Researcher: The target is a bacterial HNH endonuclease: MSKHRRKIPDEIRRRVADLADHRCSYCRSPEIVGIPMLTDHIIPLSAGGSSDIDNLCLACYRCNEFKWARQESHDPLTGASAALFRPRVHVWAEHFVWNRDGLRIMGLTACGRATVEVLHLNDLRLIQARRIWMLVGLHPPLE

The starting nanobody, numbered sequentially along its chain, is: DVQLVESGGGLVQPGGSLRLSCAASESIANIGLMAWYRQGPGEQRELVAVISDVGITNYADSVKGRFTISRDNAKNMVYLLMSNLRPEDTAVYYCNRGRFGPWGQGTQVTVSS

Backbone model:
């Protein structure tokens, strides 16, 4: 294990993926379709977050890029500042719901709405990908 | 754009009930979130309740347990049932899609003895 302080061991990465049921913690896209996934810090290292497993989540490349080091953004419904969804801390279903056709994520709370907005969780290409995943039984996630 | 018209406001005593209606000019079946907002005298406009197209709801803490949002997609209607009304619920109430504005005229609710 080289650079233990800055590199997450493969065993920990596998455990984090297993805990996430091999889906992105934010957009819920399945790893098995070939989307690159990262072991991401819930609280960023730059903000003092640890590399312990309780501060780690599985995130797809898209969500990681859009989130970067942000911990908050604004609720588009009220304009007020809101914390972004924190995997392993917040419960996804308390903040989000799939719309009727299963293709869009709707934010139920200020947290959920800010997260949908800043991570672009309803990008057209992602919506079209979800349609294909539904046809092959990979979407929506089981509740 | 869908036009939304609020109605059902009025003068009511504390502890009373009122049902607000929001009529849409077009189908709301595919609108992912519908919402009620309110603006009291001298106050900022605040979100009161949201409802998803599958009927999942969320409420502001100040109205939780007293207000019920519902939608009837067949009639293109959204409702806000308000129970156990308090003077602080006095406001102009607005319906909107899951967005902040533009606003219609709203409907005035006044709670006073």
């Amino acid at each position: 294990m080289s650079k233990h302080r800055r590199k997450i061991p493969d065993e920990i990465r596998r455990r984090v993926a297993d805990l996430a049921d091999h889906r992105c913690s934010y957009c819920r896209s399945p790893e098995i379709v070939g989307i690159p996934m990262l072991t991401d810090h819930i609280i960023p290292l730059s903000a003092g977050g640890s590399s312990d497993i309780d501060n780690l989540c599985l995130a797809c490349y898209r969500c990681n890029e859009f989130k970067w080091a942000r911990q908050e953004s604004h609720d588009p419904l009220t304009g007020a500042s809101a914390a972004l969804f924190r995997p392993r801390v917040h419960v996804w279903a308390e903040h989000f719901v799939w719309n009727r056709d299963g293709l869009r994520i709707m934010g139920l709370t200020a947290c959920g709405r800010a997260t949908v907005e800043v991570l672009h969780l309803n990008d057209l290409r992602l919506i079209q990908a979800r349609r294909i995943w539904m046809l092959v039984g990979l979407h929506p996630p089981l509740e | 754009d869908v036009q939304l018209v609020e109605s059902g406001g009025g003068l009511v005593q504390p502890g009373g009930s009122l049902r607000l209606s929001c009529a849409a000019s077009e189908s709301i079946a595919n609108i992912g979130l519908m919402a009620w907002y309110r603006q009291g005298p001298g106050e900022q406009r605040e979100l009161v309740a949201v409802i998803s197209d599958v009927g999942i709801t969320n409420y502001a803490d100040s109205v939780k347990g007293r207000f019920t949002i519902s939608r009837d997609n067949a009639k293109n209607m959204v409702y806000l049932l308000m129970s156990n009304l308090r003077p602080e619920d006095t406001a102009v109430y607005y319906c909107n899609r899951g967005r902040f504005g533009p606003w219609g005229q709203g409907t005035q609710v006044t709670v006073s003895s």

Modeller: All structures and outcomes here are computed predictions, not laboratory measurements.

Researcher: The first swap is G32D in the binder's CDR1, where glycine only grazes the target's Met106. Is it predicted to enhance affinity, reduce it or be neutral?

Modeller: Reduce it. Asp32 rests on Met106 and forms a salt bridge with the target's Arg104, but stripping water from a charge beside methionine may cost more than that repays. Gly32 stays.

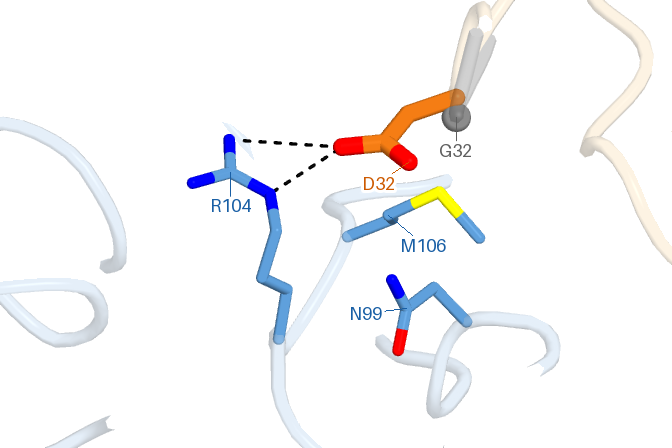
G32D near the target's Asn99, Arg104 and Met106, with the old side chain gray, the new one orange and target residues blue. Throughout, dashed lines are the polar contacts of just the one model drawn; the text counts only contacts that most of the models share.

Researcher: In CDR1, Ala29 hydrogen-bonds through its backbone to the target's Arg100. Where does A29F stand in the predictions?

Modeller: Far behind the best design so far, with no reliable pose. A bulky ring may not fit where the backbone approaches the target so closely.

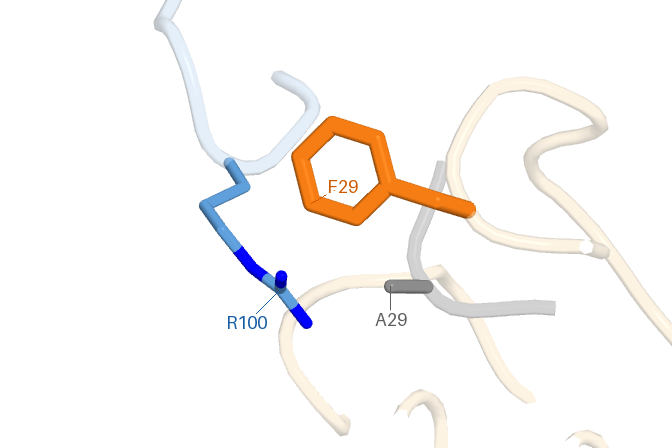
A29F beside the target's Arg100.

Researcher: Next come D53N and F100N together. Asp53 in CDR2 touches the target's Asn99 and Arg100, with backbone hydrogen bonds to the latter; Phe100 in CDR3 lies against its Leu77. Is this a predicted improvement?

Modeller: No, a large step backward, and the complex becomes uncertain. Losing either the charge near arginine or the greasy contact with leucine could be responsible.

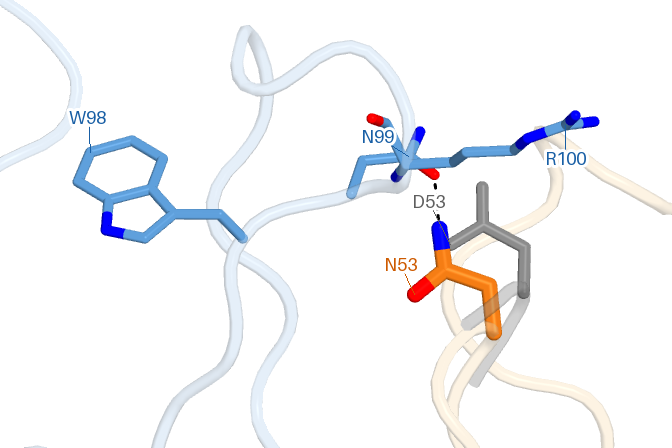
D53N with the target's Trp98, Asn99 and Arg100.

Researcher: G32Y comes with I56K in CDR2. Gly32 skims the target's Met106, and Ile56 sits on its Val97 and Leu108. Is modelled binding diminished?

Modeller: No, it is enhanced, and both swaps carry forward. Tyr32 covers the target's Asn99, Arg104 and Met106 and hydrogen-bonds to Arg104, plausibly filling space that glycine leaves empty. Lys56 keeps isoleucine's partners, presumably using its hydrocarbon stem. The binder's Arg99 also gains a hydrogen bond to the backbone of the target's Pro76. This round cannot divide the credit.

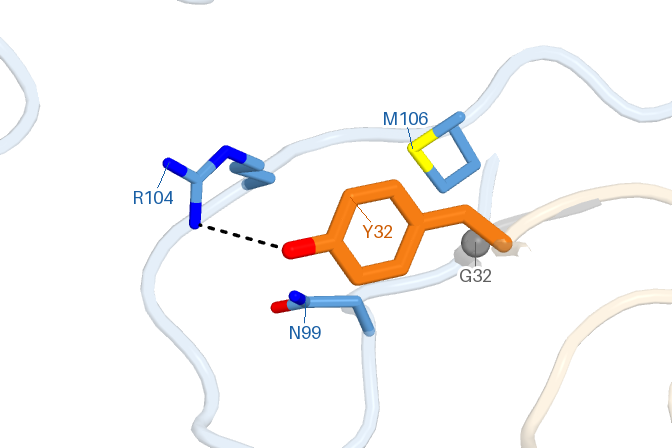
G32Y among the target's Asn99, Arg104 and Met106.

Researcher: Asp53 now leans on the target's Asn99 and shares backbone hydrogen bonds with its Arg100. Does D53E disrupt the predicted association?

Modeller: Yes, severely. Glu53 makes a salt bridge with Arg100, but loses the Asn99 contact and the bond from its own backbone. The extra length probably spoils a close fit.

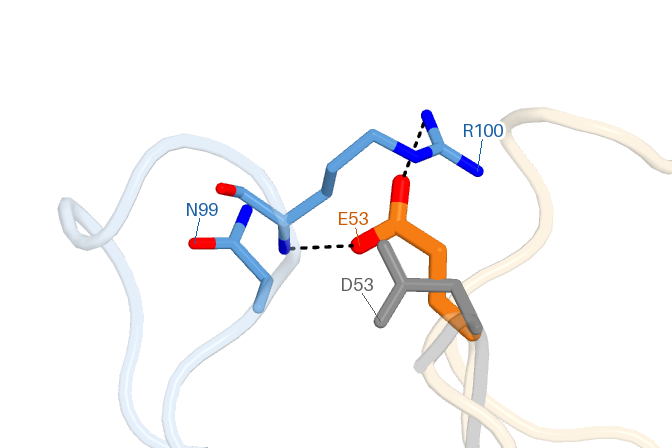
D53E beside the target's Asn99 and Arg100.

Researcher: Val54 in CDR2 rests against the target's Arg100. How would you classify V54E?

Modeller: As strongly affinity-reducing in the prediction, with no dependable placement. Valine may suit the arginine's nonpolar stem better, and a second acid beside Asp53 could add repulsion.

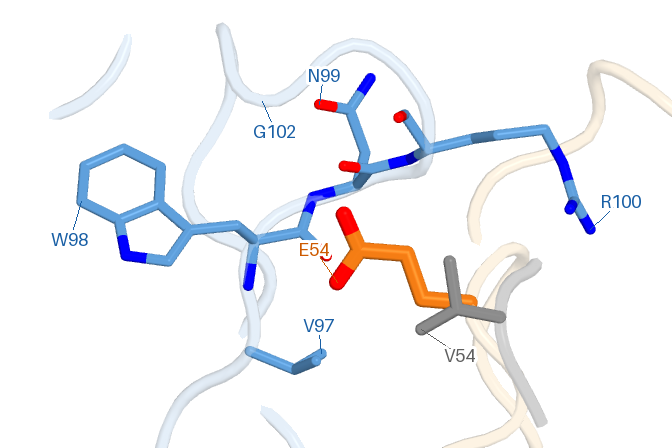
V54E laid onto the earlier pose, near the target's Val97, Asn99 and Arg100.

Researcher: Ser52 in CDR2 only brushes the target's Val97 and Leu108. Where does S52M land?

Modeller: Far behind in predicted binding, without a settled pose. Methionine suits those hydrophobic neighbours chemically, so the likelier problem is lack of room.

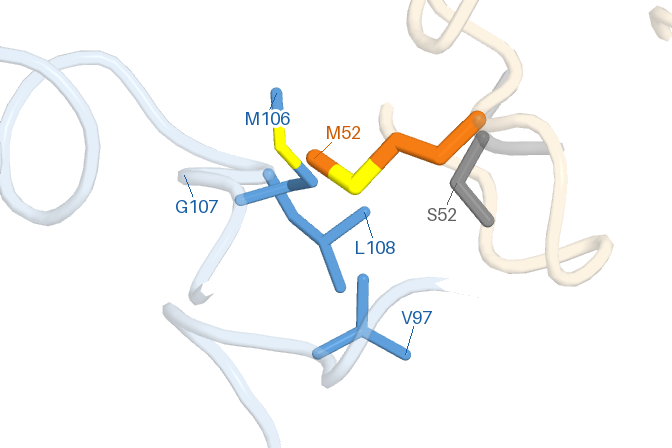
S52M superimposed on the earlier pose, by the target's Val97, Met106, Gly107 and Leu108.

Researcher: Arg99 in CDR3 bonds to the target's Pro76 backbone and runs along its Leu77, Thr78 and Gly79. Is R99F expected to be an improvement?

Modeller: No, a major setback, and the docking is uncertain. Phenylalanine cannot donate a side-chain hydrogen bond and probably follows this loop less well than flexible arginine.

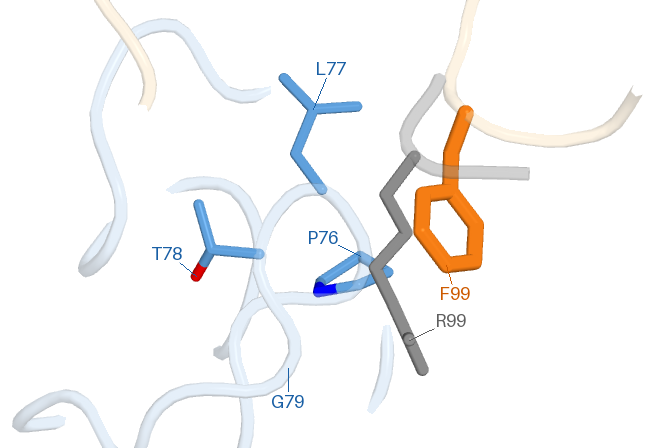
R99F placed on the earlier pose, along the target's Pro76 to Gly79.

Researcher: Y32S and L33V shrink two CDR1 residues. Tyr32 spans the target's Asn99, Arg104 and Met106, and Leu33 also touches Met106. Is predicted binding diminished?

Modeller: Yes, greatly. Both new residues still reach Met106, and Ala29 regains its backbone bond to the target's Arg100, but position 32 loses Asn99 and Arg104. That lost coverage is a plausible cause, though valine may contribute.

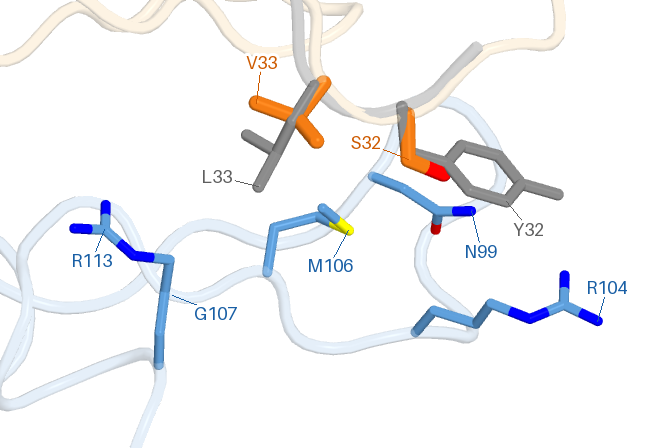
Y32S and L33V near the target's Asn99, Arg104 and Met106.

Researcher: Gly98 in CDR3 has only a glancing contact with the target's Leu77. Does G98S disrupt association in the model?

Modeller: No, predicted association is promoted, and Ser98 joins the best design so far. It still only grazes Leu77, so contacts don't explain the gain. Replacing glycine may steady the loop.

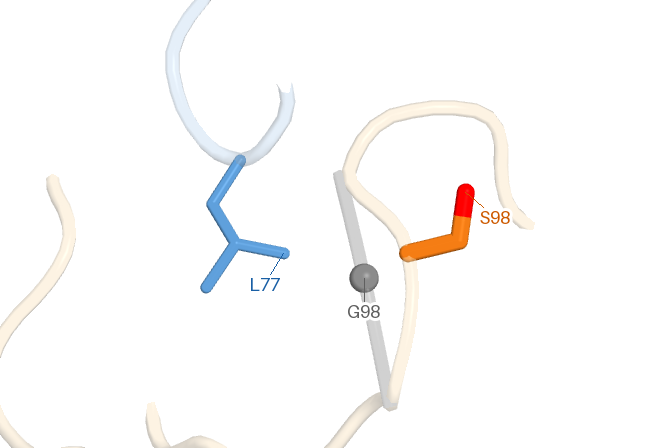
G98S beside the target's Leu77.

Researcher: Lys56 lies across the target's Val97 and Leu108, and K56I restores the starting residue. Enhancing, reducing or neutral?

Modeller: Sharply reducing for predicted affinity, with no trustworthy pose. Isoleucine touches both residues in the starting design, so the earlier contacts offer no explanation. Lysine evidently matters alongside Tyr32 and Ser98.

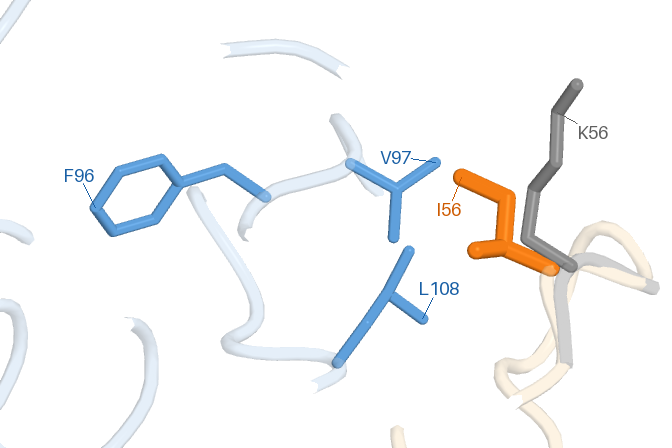
K56I laid onto the earlier pose, near the target's Phe96, Val97 and Leu108.

Researcher: L33K is paired with R97N. Leu33 sits on the target's Met106, while Arg97 in CDR3 just reaches its Leu77. Where does this variant stand?

Modeller: Far behind in the predictions, and its position on the target is unresolved. A charge against methionine could be costly, or Arg97 could support its own loop; the two effects can't be separated.

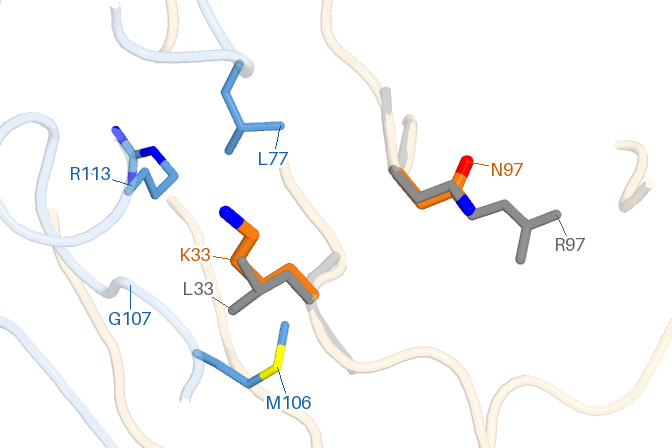
L33K and R97N overlaid on the earlier pose, with the target's Leu77, Met106, Gly107 and Arg113.

Researcher: L33A alone trims the leucine that meets the target's Met106. Is that a predicted improvement?

Modeller: No, a big step back, with no convincing pose. A methyl group is probably too short to replace leucine's hydrophobic contact.

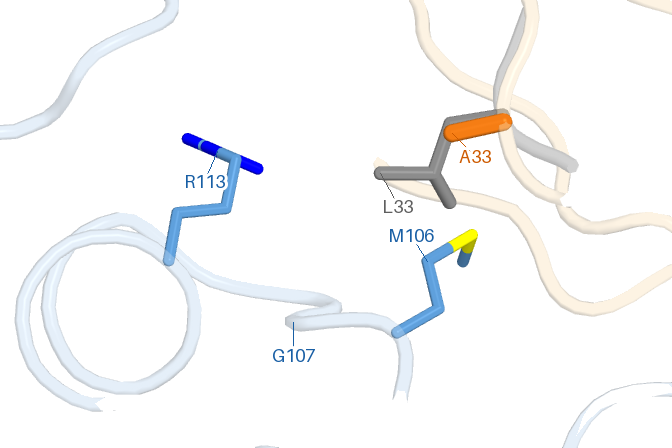
L33A near the target's Met106, Gly107 and Arg113.

Researcher: R99Y puts a ring and a hydroxyl where the binder's arginine follows the target's Pro76 to Gly79. Is expected binding diminished?

Modeller: Yes, heavily, and the arrangement is again uncertain. Both aromatics lose here, suggesting that a hydrogen-bond donor needs arginine's reach, flexibility or charge as well.

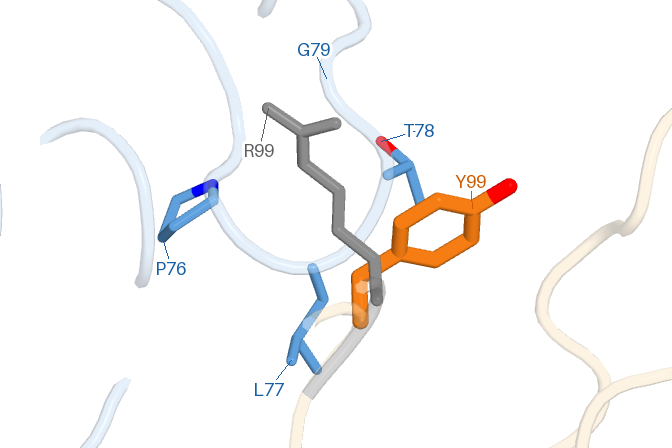
R99Y set on the earlier pose, beside the target's Pro76 to Gly79.

Researcher: S52R and R97A alter two light contacts, Ser52 with the target's Val97 and Leu108, and Arg97 with its Leu77. Do they disrupt the modelled association?

Modeller: Yes, badly, leaving no reliable complex. Crowding at 52 would agree with the methionine result, but removing Arg97 may also hurt.

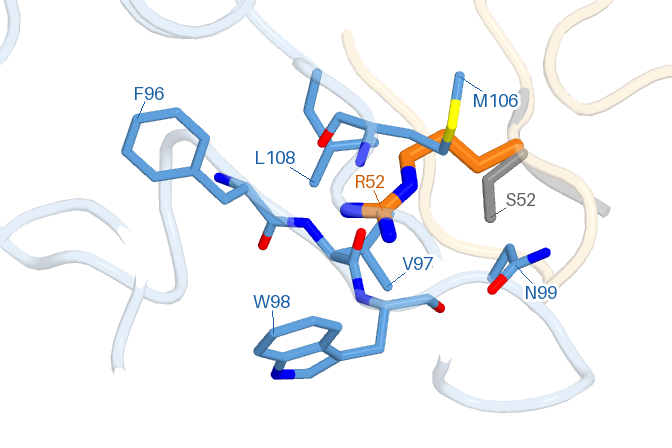
S52R laid onto the earlier pose, near the target's Val97, Trp98, Met106 and Leu108.

Researcher: Now N30E with Y32F, both in CDR1. Asn30 has no lasting target contact, while Tyr32 covers the target's Asn99, Arg104 and Met106 and bonds to Arg104. How do you classify them?

Modeller: As strongly reducing predicted affinity. Glu30 makes no stable contact either. Phe32 keeps Asn99 and Met106 but trades Arg104 for the target's Val97 and Trp98. The binder's Leu33 loses Met106, and its Asn58 loses the target's Thr109. The tyrosine hydroxyl may hold the ring in place, though the added charge at 30 could also matter.

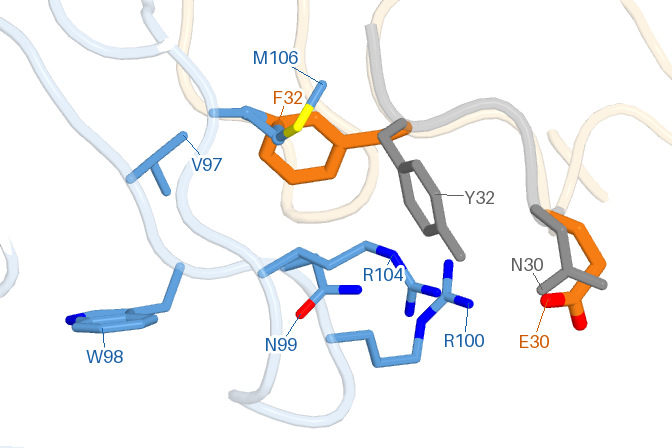
Y32F and N30E with the target's Val97 to Arg100, Arg104 and Met106.

Researcher: Asn58 in CDR2 meets the target's Leu108 and Thr109. Where does N58D stand?

Modeller: Far behind in predicted binding, although it touches the same residues. The shape hardly changes, so an uncompensated negative charge beside leucine is the likely cost.

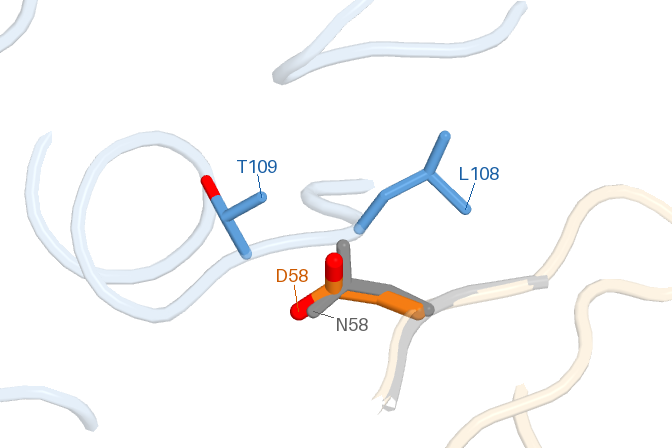
N58D against the target's Leu108 and Thr109.

Researcher: L33G removes the leucine side chain resting on the target's Met106. Is it a computed improvement?

Modeller: No, a large step backward. Gly33 hardly reaches Met106, and the binder's Val50 makes contact there instead, apparently without compensating. As with alanine, the site seems underfilled.

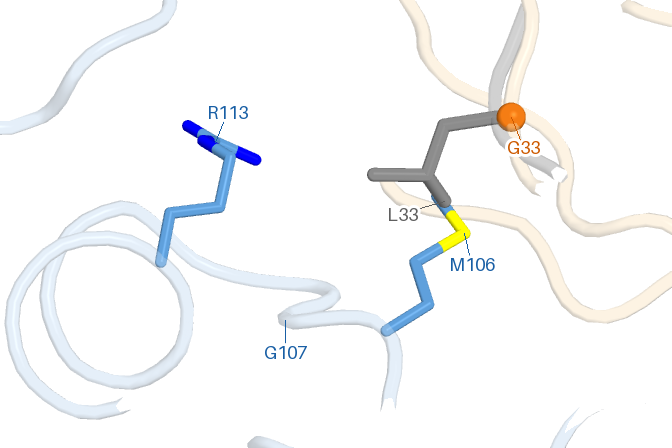
L33G beside the target's Met106, Gly107 and Arg113.

Researcher: Which design comes out best overall?

Modeller: The one carrying G32Y, I56K and G98S, which has a confidently modelled interface and is predicted to bind far better than the start: DVQLVESGGGLVQPGGSLRLSCAASESIANIYLMAWYRQGPGEQRELVAVISDVGKTNYADSVKGRFTISRDNAKNMVYLLMSNLRPEDTAVYYCNRSRFGPWGQGTQVTVSS

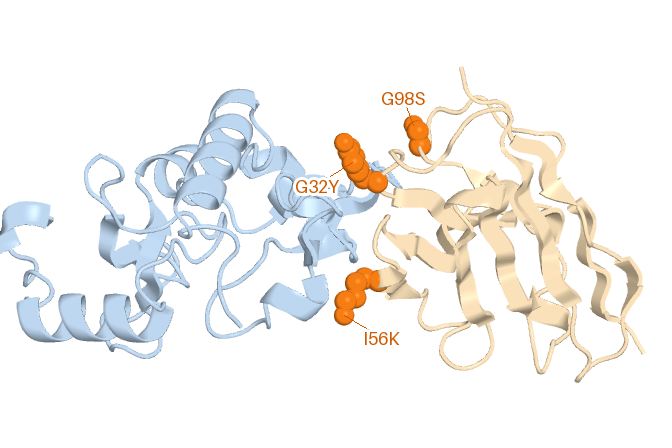
The whole final complex, with the target pale blue, the binder pale orange and side chains that differ from the start as orange spheres.

Researcher: What does this target want from a binder?

Modeller: In CDR1, the predictions favor tyrosine at 32, covering the target's Asn99 and Met106 and bonding to its Arg104, and leucine at 33 against Met106. Around the target's Arg100, they favor compact residues: Ala29, Asp53 and Val54. Along its Val97, Leu108 and Thr109, they favor a small Ser52, Lys56 and an uncharged Asn58.

The target's Pro76 to Gly79 loop is best met by the binder's Arg99, with serine preferred to glycine at 98. The framework's Tyr37 hydrogen-bonds to the Leu77 backbone there, and Leu47 lies against Leu77 and Thr78, though neither is varied.

The predictions argue against bulk at binder positions 29 and 52, shrinking 33, aromatics at 99, and new acids at 32, 54 or 58. Even a salt bridge, as with Asp32 or Glu53, can come with weaker predicted binding, so close fit appears to matter more here than pairing charges.